The target is an ArsR family transcriptional regulator from Nitrospirota.

Target sequence: MEEHDAEFRRSILDYLVHHPGAKDTQEGVLNWWITAPCLDEGAERLAIEALDKLVAQGWVLKRDTSNQPIYSLNHAHLKEIRTFLTQDGNETRTS

Starting minibinder sequence: NKPPLTEKSFKRFLIRARAAKEKLKEGESLKDVEETVEKFMAYFSKEDAEKLRKILYEILAPVLN

Modelled complex:
């Protein structure tokens, strides 16, 4: 459970750092930004919660539209996001 | 330690292949779409990834010239 939440947040953020202009619906985030090979209904709910946590944290922007909300990177936090990703990633210099 | 290709992971791959087709229709470059798909393929063994890649291009064919 907790490993899946962190994995989902990392996957979403990693995609956005490499595609900073990306915009998509919730379904697009689940299917295009998250790289995990399987999402059952429980994991899908956790991925949605992870996305919503990033919005609440201010790292992902949620823009309401007439159809579905659109999610995108909050560029003001890009450096913080990159720092978060490198702390959990393989840092070659000190390890 | 690659996860096996299962019925569930294959169904999710098909959803992602459809998403890739939609991104191409929206004007995203084939190169950018392929790079994103290769990240999905990295979860699987080289053999499974080759099978999925063949299926991907069959799905993409109608929108490629």

All structures and binding effects here are computed predictions, not measurements, and may be mistaken.

## Candidate 1

What happens with Ile55 to Glu, at a position in the binder's third helix that has no steady target contact? The candidate is predicted to bind far worse, so the starting design remains the running best. No reliable bound arrangement emerges, and the contacts do not explain why.

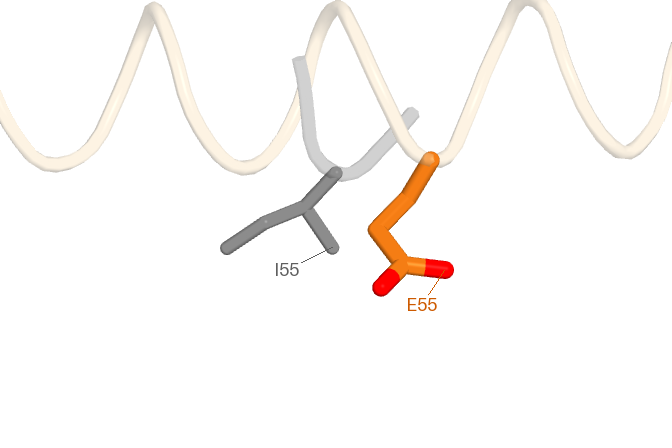
Ile55 to Glu, with the old side chain gray and the new one orange; target residues, blue in close-ups, are too distant to appear. Only one of the repeated predictions is pictured each time, with dashes for its possible hydrogen bonds; some don't hold up in repeat predictions, and the text doesn't count them.

## Candidate 2

Binder Arg16, in the first helix, lies against target Thr35 and hydrogen-bonds to the backbone of Asn31, Ile34, Thr35 and Ala36. Binder Glu28, in a loop, grazes target Tyr15. What comes of Arg16 to Met with Glu28 to Met?

The pair is predicted to bind better and becomes the running best. Both methionines settle against target Trp32, and Met16 also meets Thr35. Binder Arg12 and Phe40 rearrange their contacts. Nonpolar cover for the tryptophan may outweigh the lost hydrogen bonds, though neither substitution can be credited alone.

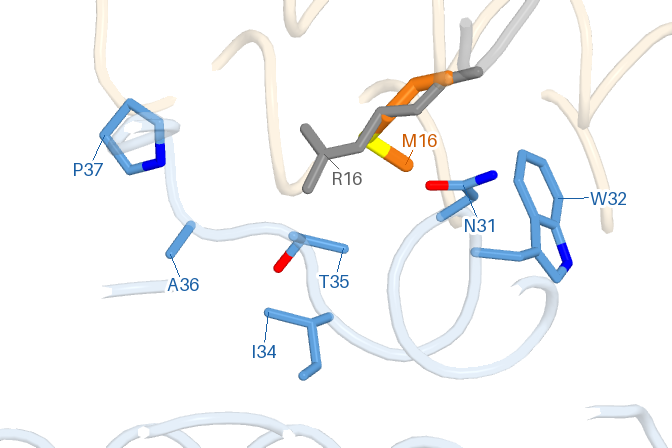
Arg16 to Met, with target Asn31, Trp32 and Ile34 through Pro37.

## Candidate 3

Neither Phe10, in the binder's first helix, nor Ile55 steadily touches the target. How does Phe10 to Tyr with Ile55 to Glu fare?

Predicted binding is about the same, and neither substitution is kept. Both new residues stay off the interface, while binder Asp32 gains contact with target His19. The contacts leave unexplained why Glu55 is tolerated this time.

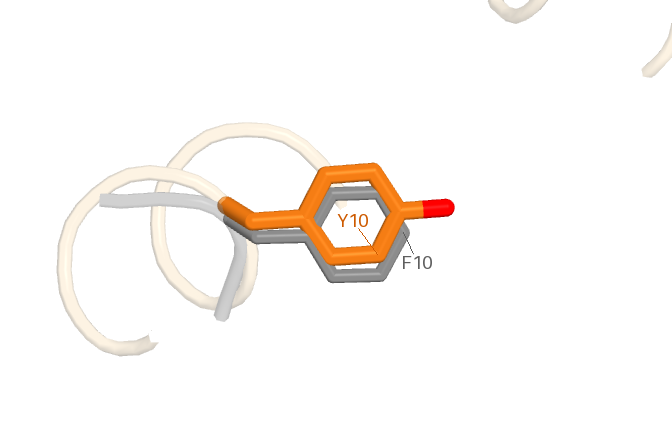
Phe10 to Tyr, with no target residue near enough to show.

## Candidate 4

Binder Ala19, in the first helix, rests on target Trp32, and binder Asp32, in the second, brushes target His19. What follows from Ala19 to Ser with Asp32 to His?

This candidate is predicted to bind far worse and is dropped. Ser19 hydrogen-bonds to Trp32, and His32 meets target Tyr15 and hydrogen-bonds to His19. However, the binder shifts, and its Arg12 loses its bonds to the target backbone. The new polar contacts seem to come at the expense of a better overall fit.

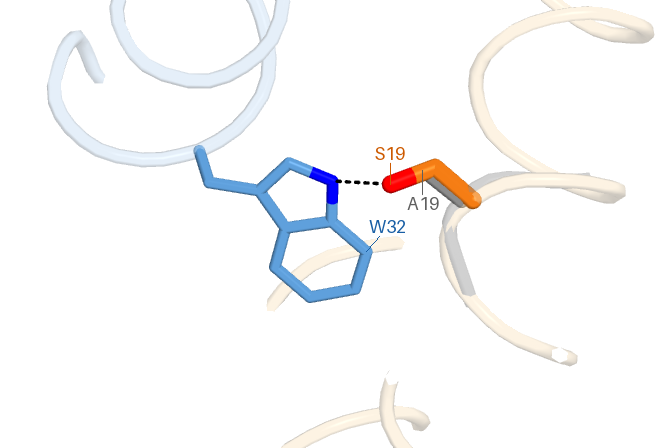
Ala19 to Ser beside target Trp32, with the old binder laid onto the new pose.

## Candidate 5

Binder Lys23, in the first helix, forms a salt bridge with target Asp24. Both it and binder Thr36, in the second, touch target Trp32. What do Lys23 to Asp and Thr36 to Phe do?

They yield a design predicted to bind far worse, with no dependable placement, and the running best stands. Asp23 probably repels Asp24, and phenylalanine may crowd Trp32, but the effects cannot be separated.

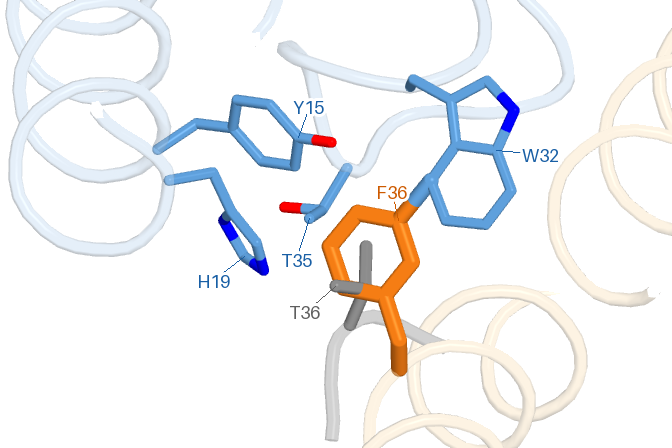
Thr36 to Phe, with target Tyr15, His19, Trp32 and Thr35.

## Candidate 6

From the first helix, binder Arg12 hydrogen-bonds to the target backbone at Leu30, Ile34 and Ala36 and touches Leu39. From the second, binder Val33 meets target Trp32. How about Arg12 to Met with Val33 to Leu?

The result is predicted to bind far worse and is set aside. Its position on the target is uncertain. Methionine cannot donate arginine's hydrogen bonds, a plausible cost, although the larger leucine could also contribute.

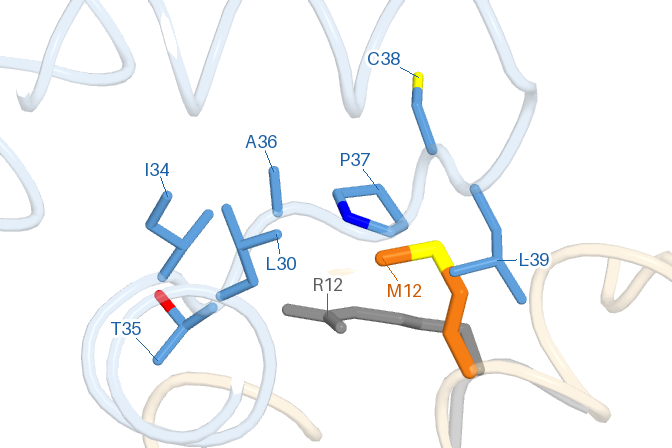
Arg12 to Met, laid onto the earlier pose, with target Leu30 and Ile34 through Leu39.

## Candidate 7

Binder Met16 lies against target Trp32 and Thr35, while binder Asp32 just reaches target His19. What is the effect of Met16 to Gln with Asp32 to Tyr?

Predicted binding is far worse, so both are discarded. No convincing complex forms in the prediction. A polar amide may cover Trp32 less well than methionine does, or the bulky tyrosine may fit poorly.

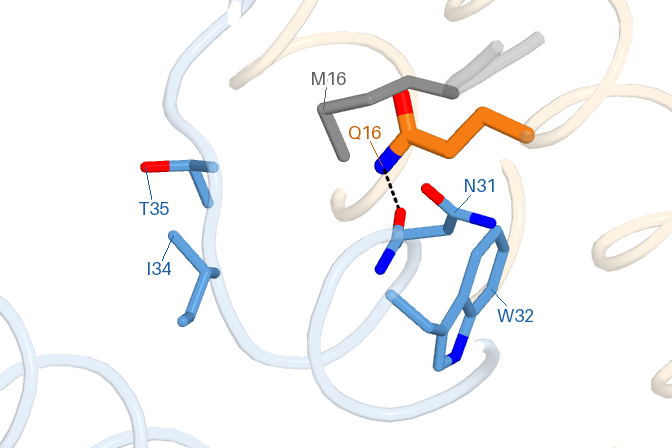
Met16 to Gln, with target Asn31, Trp32, Ile34 and Thr35.

## Candidate 8

What if Arg12 to Met comes with Val33 to Ile, again altering the binder's link to the target backbone and a contact with target Trp32?

This version is predicted to bind far worse, lacks a clear placement and is not kept. Isoleucine preserves valine's branching near the backbone, so suspicion falls more on the shared Met12. Still, both pairings also enlarge residue 33.

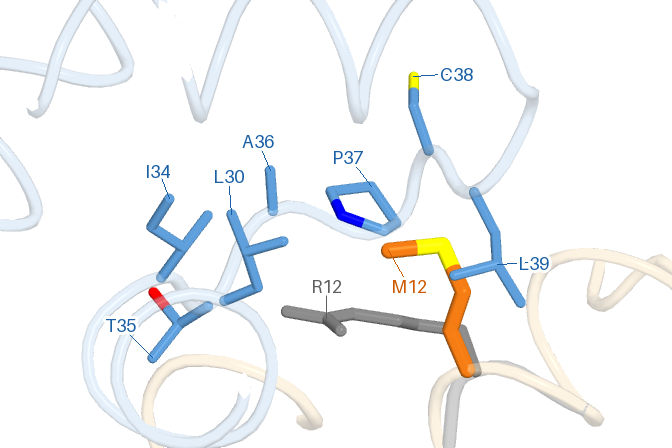
Arg12 to Met, overlaid on the earlier pose near target Leu30 and Ile34 through Leu39.

## Candidate 9

Binder Lys23 pairs with target Asp24 and touches Trp32. Binder Phe40, in the second helix, covers target Thr35, Ala36 and Pro37. Where do Lys23 to Trp and Phe40 to Ile lead?

The candidate is predicted to bind far worse, leaving the running best unchanged. Its contacts cannot be assigned reliably. Losing the positive charge, the broad ring over the target loop, or both is a likely cause.

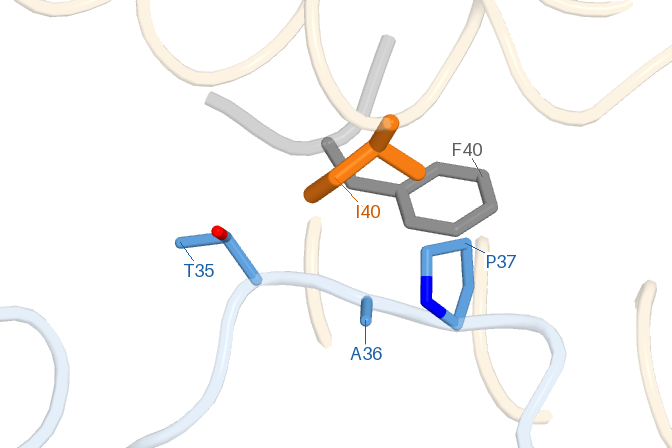
Phe40 to Ile, with target Thr35, Ala36 and Pro37.

## Candidate 10

Binder Met16 and Ala19 both touch target Trp32, and Met16 also reaches Thr35. How does the design respond to Met16 to Gln with Ala19 to Ser?

It is predicted to bind far worse, with no settled pose, and the pair is dropped. Both substitutions put polar groups where the tryptophan ring sits. Together with candidates 4 and 7, this suggests a preference for nonpolar neighbours, though neither is tested alone.

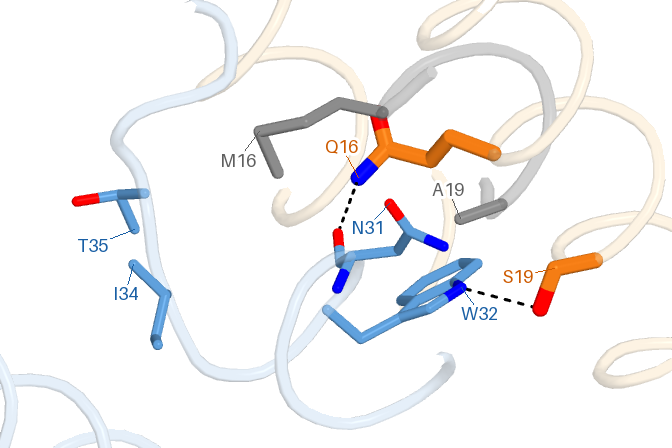
Met16 to Gln and Ala19 to Ser, with target Asn31, Trp32, Ile34 and Thr35.

## Candidate 11

Binder Pro3 sits in the N-terminal loop without a lasting target contact. Does Pro3 to Leu make a difference?

This single substitution is predicted to bind far better and joins the running best. Leu3 reaches target Pro37, while binder Met28 leaves target Trp32. The longer nonpolar side chain probably extends the hydrophobic patch around Pro37.

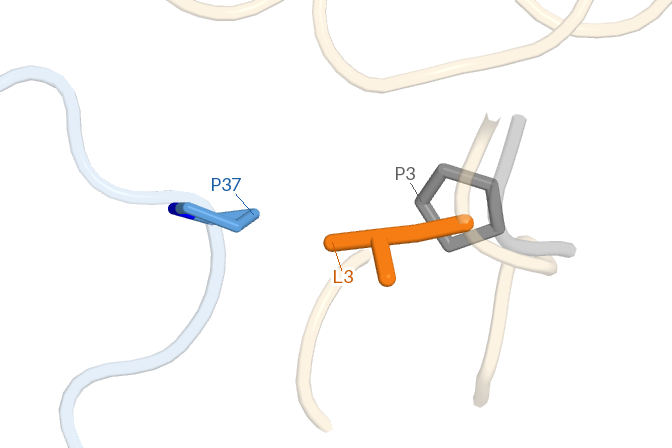
Pro3 to Leu beside target Pro37.

## Candidate 12

Binder Arg12 bonds to the target backbone and now touches Pro37 as well as Leu39. One helical turn away, binder Ile15 rests on target Asn31. What results from Arg12 to Gln with Ile15 to Gln?

Predicted binding is essentially unchanged, and the running best stays. Gln12 hydrogen-bonds to the target backbone at Ala36 and Cys38, while Gln15 only skims Asn31. Glutamine's amide appears able to stand in for arginine, suggesting that hydrogen bonding matters more than charge here.

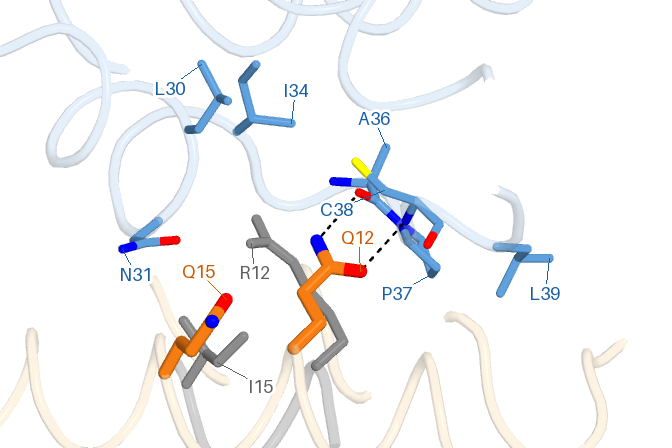
Arg12 to Gln and Ile15 to Gln, with target Leu30, Asn31, Ile34 and Ala36 through Leu39.

## Candidate 13

Binder Lys23 contacts target Asp24 and Trp32, and binder Phe40 spans target Thr35 through Pro37. How do Lys23 to Leu and Phe40 to Ser compare?

The pair is predicted to bind far worse and is rejected. Leu23 still touches Trp32 but forms no salt bridge. Ser40 hydrogen-bonds to the Thr35 backbone but gives up Ala36 and Pro37. That bond apparently cannot make up for the lost charge pairing and nonpolar cover.

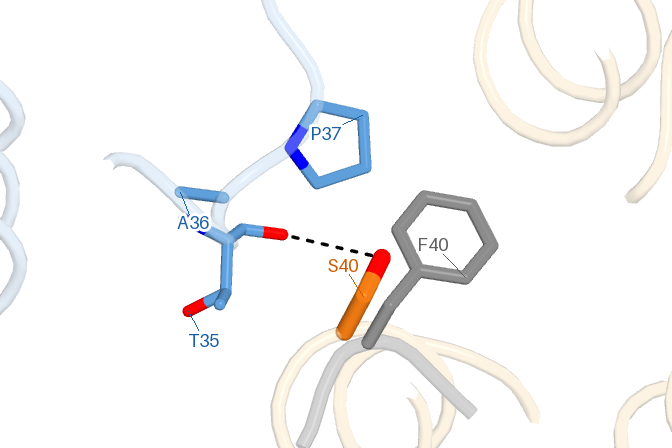
Phe40 to Ser, with target Thr35, Ala36 and Pro37.

## Candidate 14

What does Arg12 to Phe do alone, at the binder position that bonds to the target backbone and touches Pro37 and Leu39?

The candidate is predicted to bind worse, so arginine stays. Phe12 lies against target Pro37, Cys38 and Leu39 but makes no backbone hydrogen bonds. Binder Ser9 gains contact with Leu39, while binder Phe40 loses target Ala36 and binder Phe44 loses Pro37. Nonpolar contact seems an incomplete replacement for hydrogen bonding.

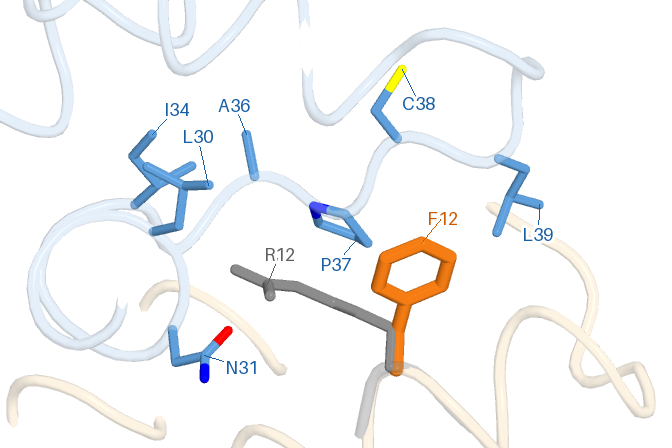
Arg12 to Phe, with target Leu30, Asn31, Ile34 and Ala36 through Leu39.

## Candidate 15

Binder Lys23 bridges to target Asp24 beside Trp32, and binder Asp32 lightly touches target His19. What happens with Lys23 to Arg and Asp32 to Glu?

This candidate is predicted to bind better and becomes the running best. Both positions keep their partners, while binder Arg12 loses its bond to target Ala36. Arginine's broad charged group may suit Asp24 and Trp32 better, but the contacts do not reveal which substitution helps.

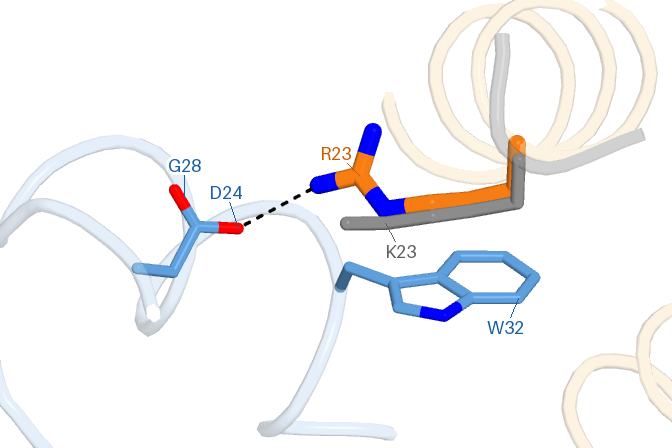
Lys23 to Arg, with target Asp24, Gly28 and Trp32.

## Candidate 16

In the binder's second helix, Lys39 forms a salt bridge with target Asp14 and touches Thr35. Its neighbour Phe40 covers target Thr35 through Pro37. What comes of Lys39 to Arg with Phe40 to Leu?

Predicted binding is far worse, and neither is kept. Arg39 preserves lysine's contacts, but Leu40 misses target Ala36. Binder Tyr43 also loses Ala36 and binder Phe44 loses Pro37, despite gains by binder Lys8 and Arg12. Removing the ring is the likelier cause, though it is not isolated.

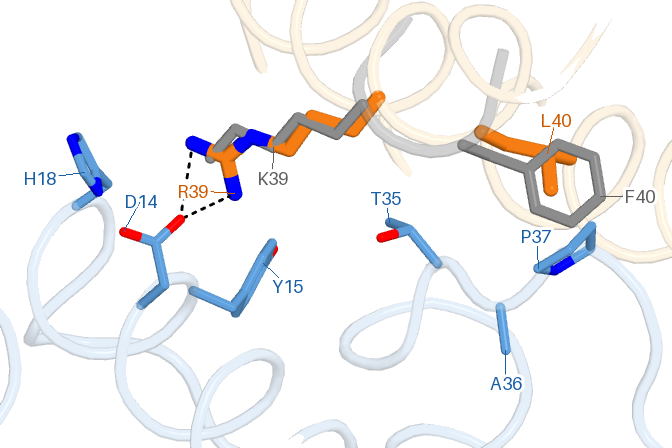
Lys39 to Arg and Phe40 to Leu, with target Asp14, Tyr15, His18 and Thr35 through Pro37.

## What the predictions favor

The overall best is candidate 15, predicted to bind far better than the start. It carries Pro3 to Leu, Arg16 to Met, Lys23 to Arg, Glu28 to Met and Asp32 to Glu.

Final sequence: NKLPLTEKSFKRFLIMARAAKERLKEGMSLKEVEETVEKFMAYFSKEDAEKLRKILYEILAPVLN

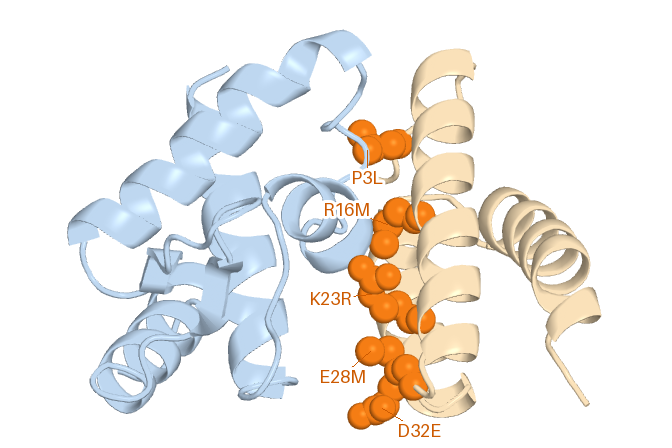
The final complex, with the target pale blue, the binder pale orange and side chains that differ from the start as orange spheres.

The predictions favor nonpolar cover for two parts of the target. Trp32 is surrounded by binder Met16, Ala19, Ala20, Val33, Thr36 and Val37. The target loop from Thr35 to Pro37 is covered by binder Phe40, Tyr43 and Phe44, joined by Leu3, the only improvement traced to a single substitution.

Around these patches, the favored binder has a hydrogen-bond donor such as Arg or Gln at position 12, facing the target backbone. It keeps positive side chains at 23 and 39, facing target Asp24 and Asp14, and its Tyr43 hydrogen-bonds to target Glu7.

The predictions discourage nonpolar residues at binder position 12, polar replacements at 16 and 19, loss of the positive charge at 23, and smaller, nonaromatic residues at 40. Most of these cautions come from paired substitutions, so each position's share remains uncertain.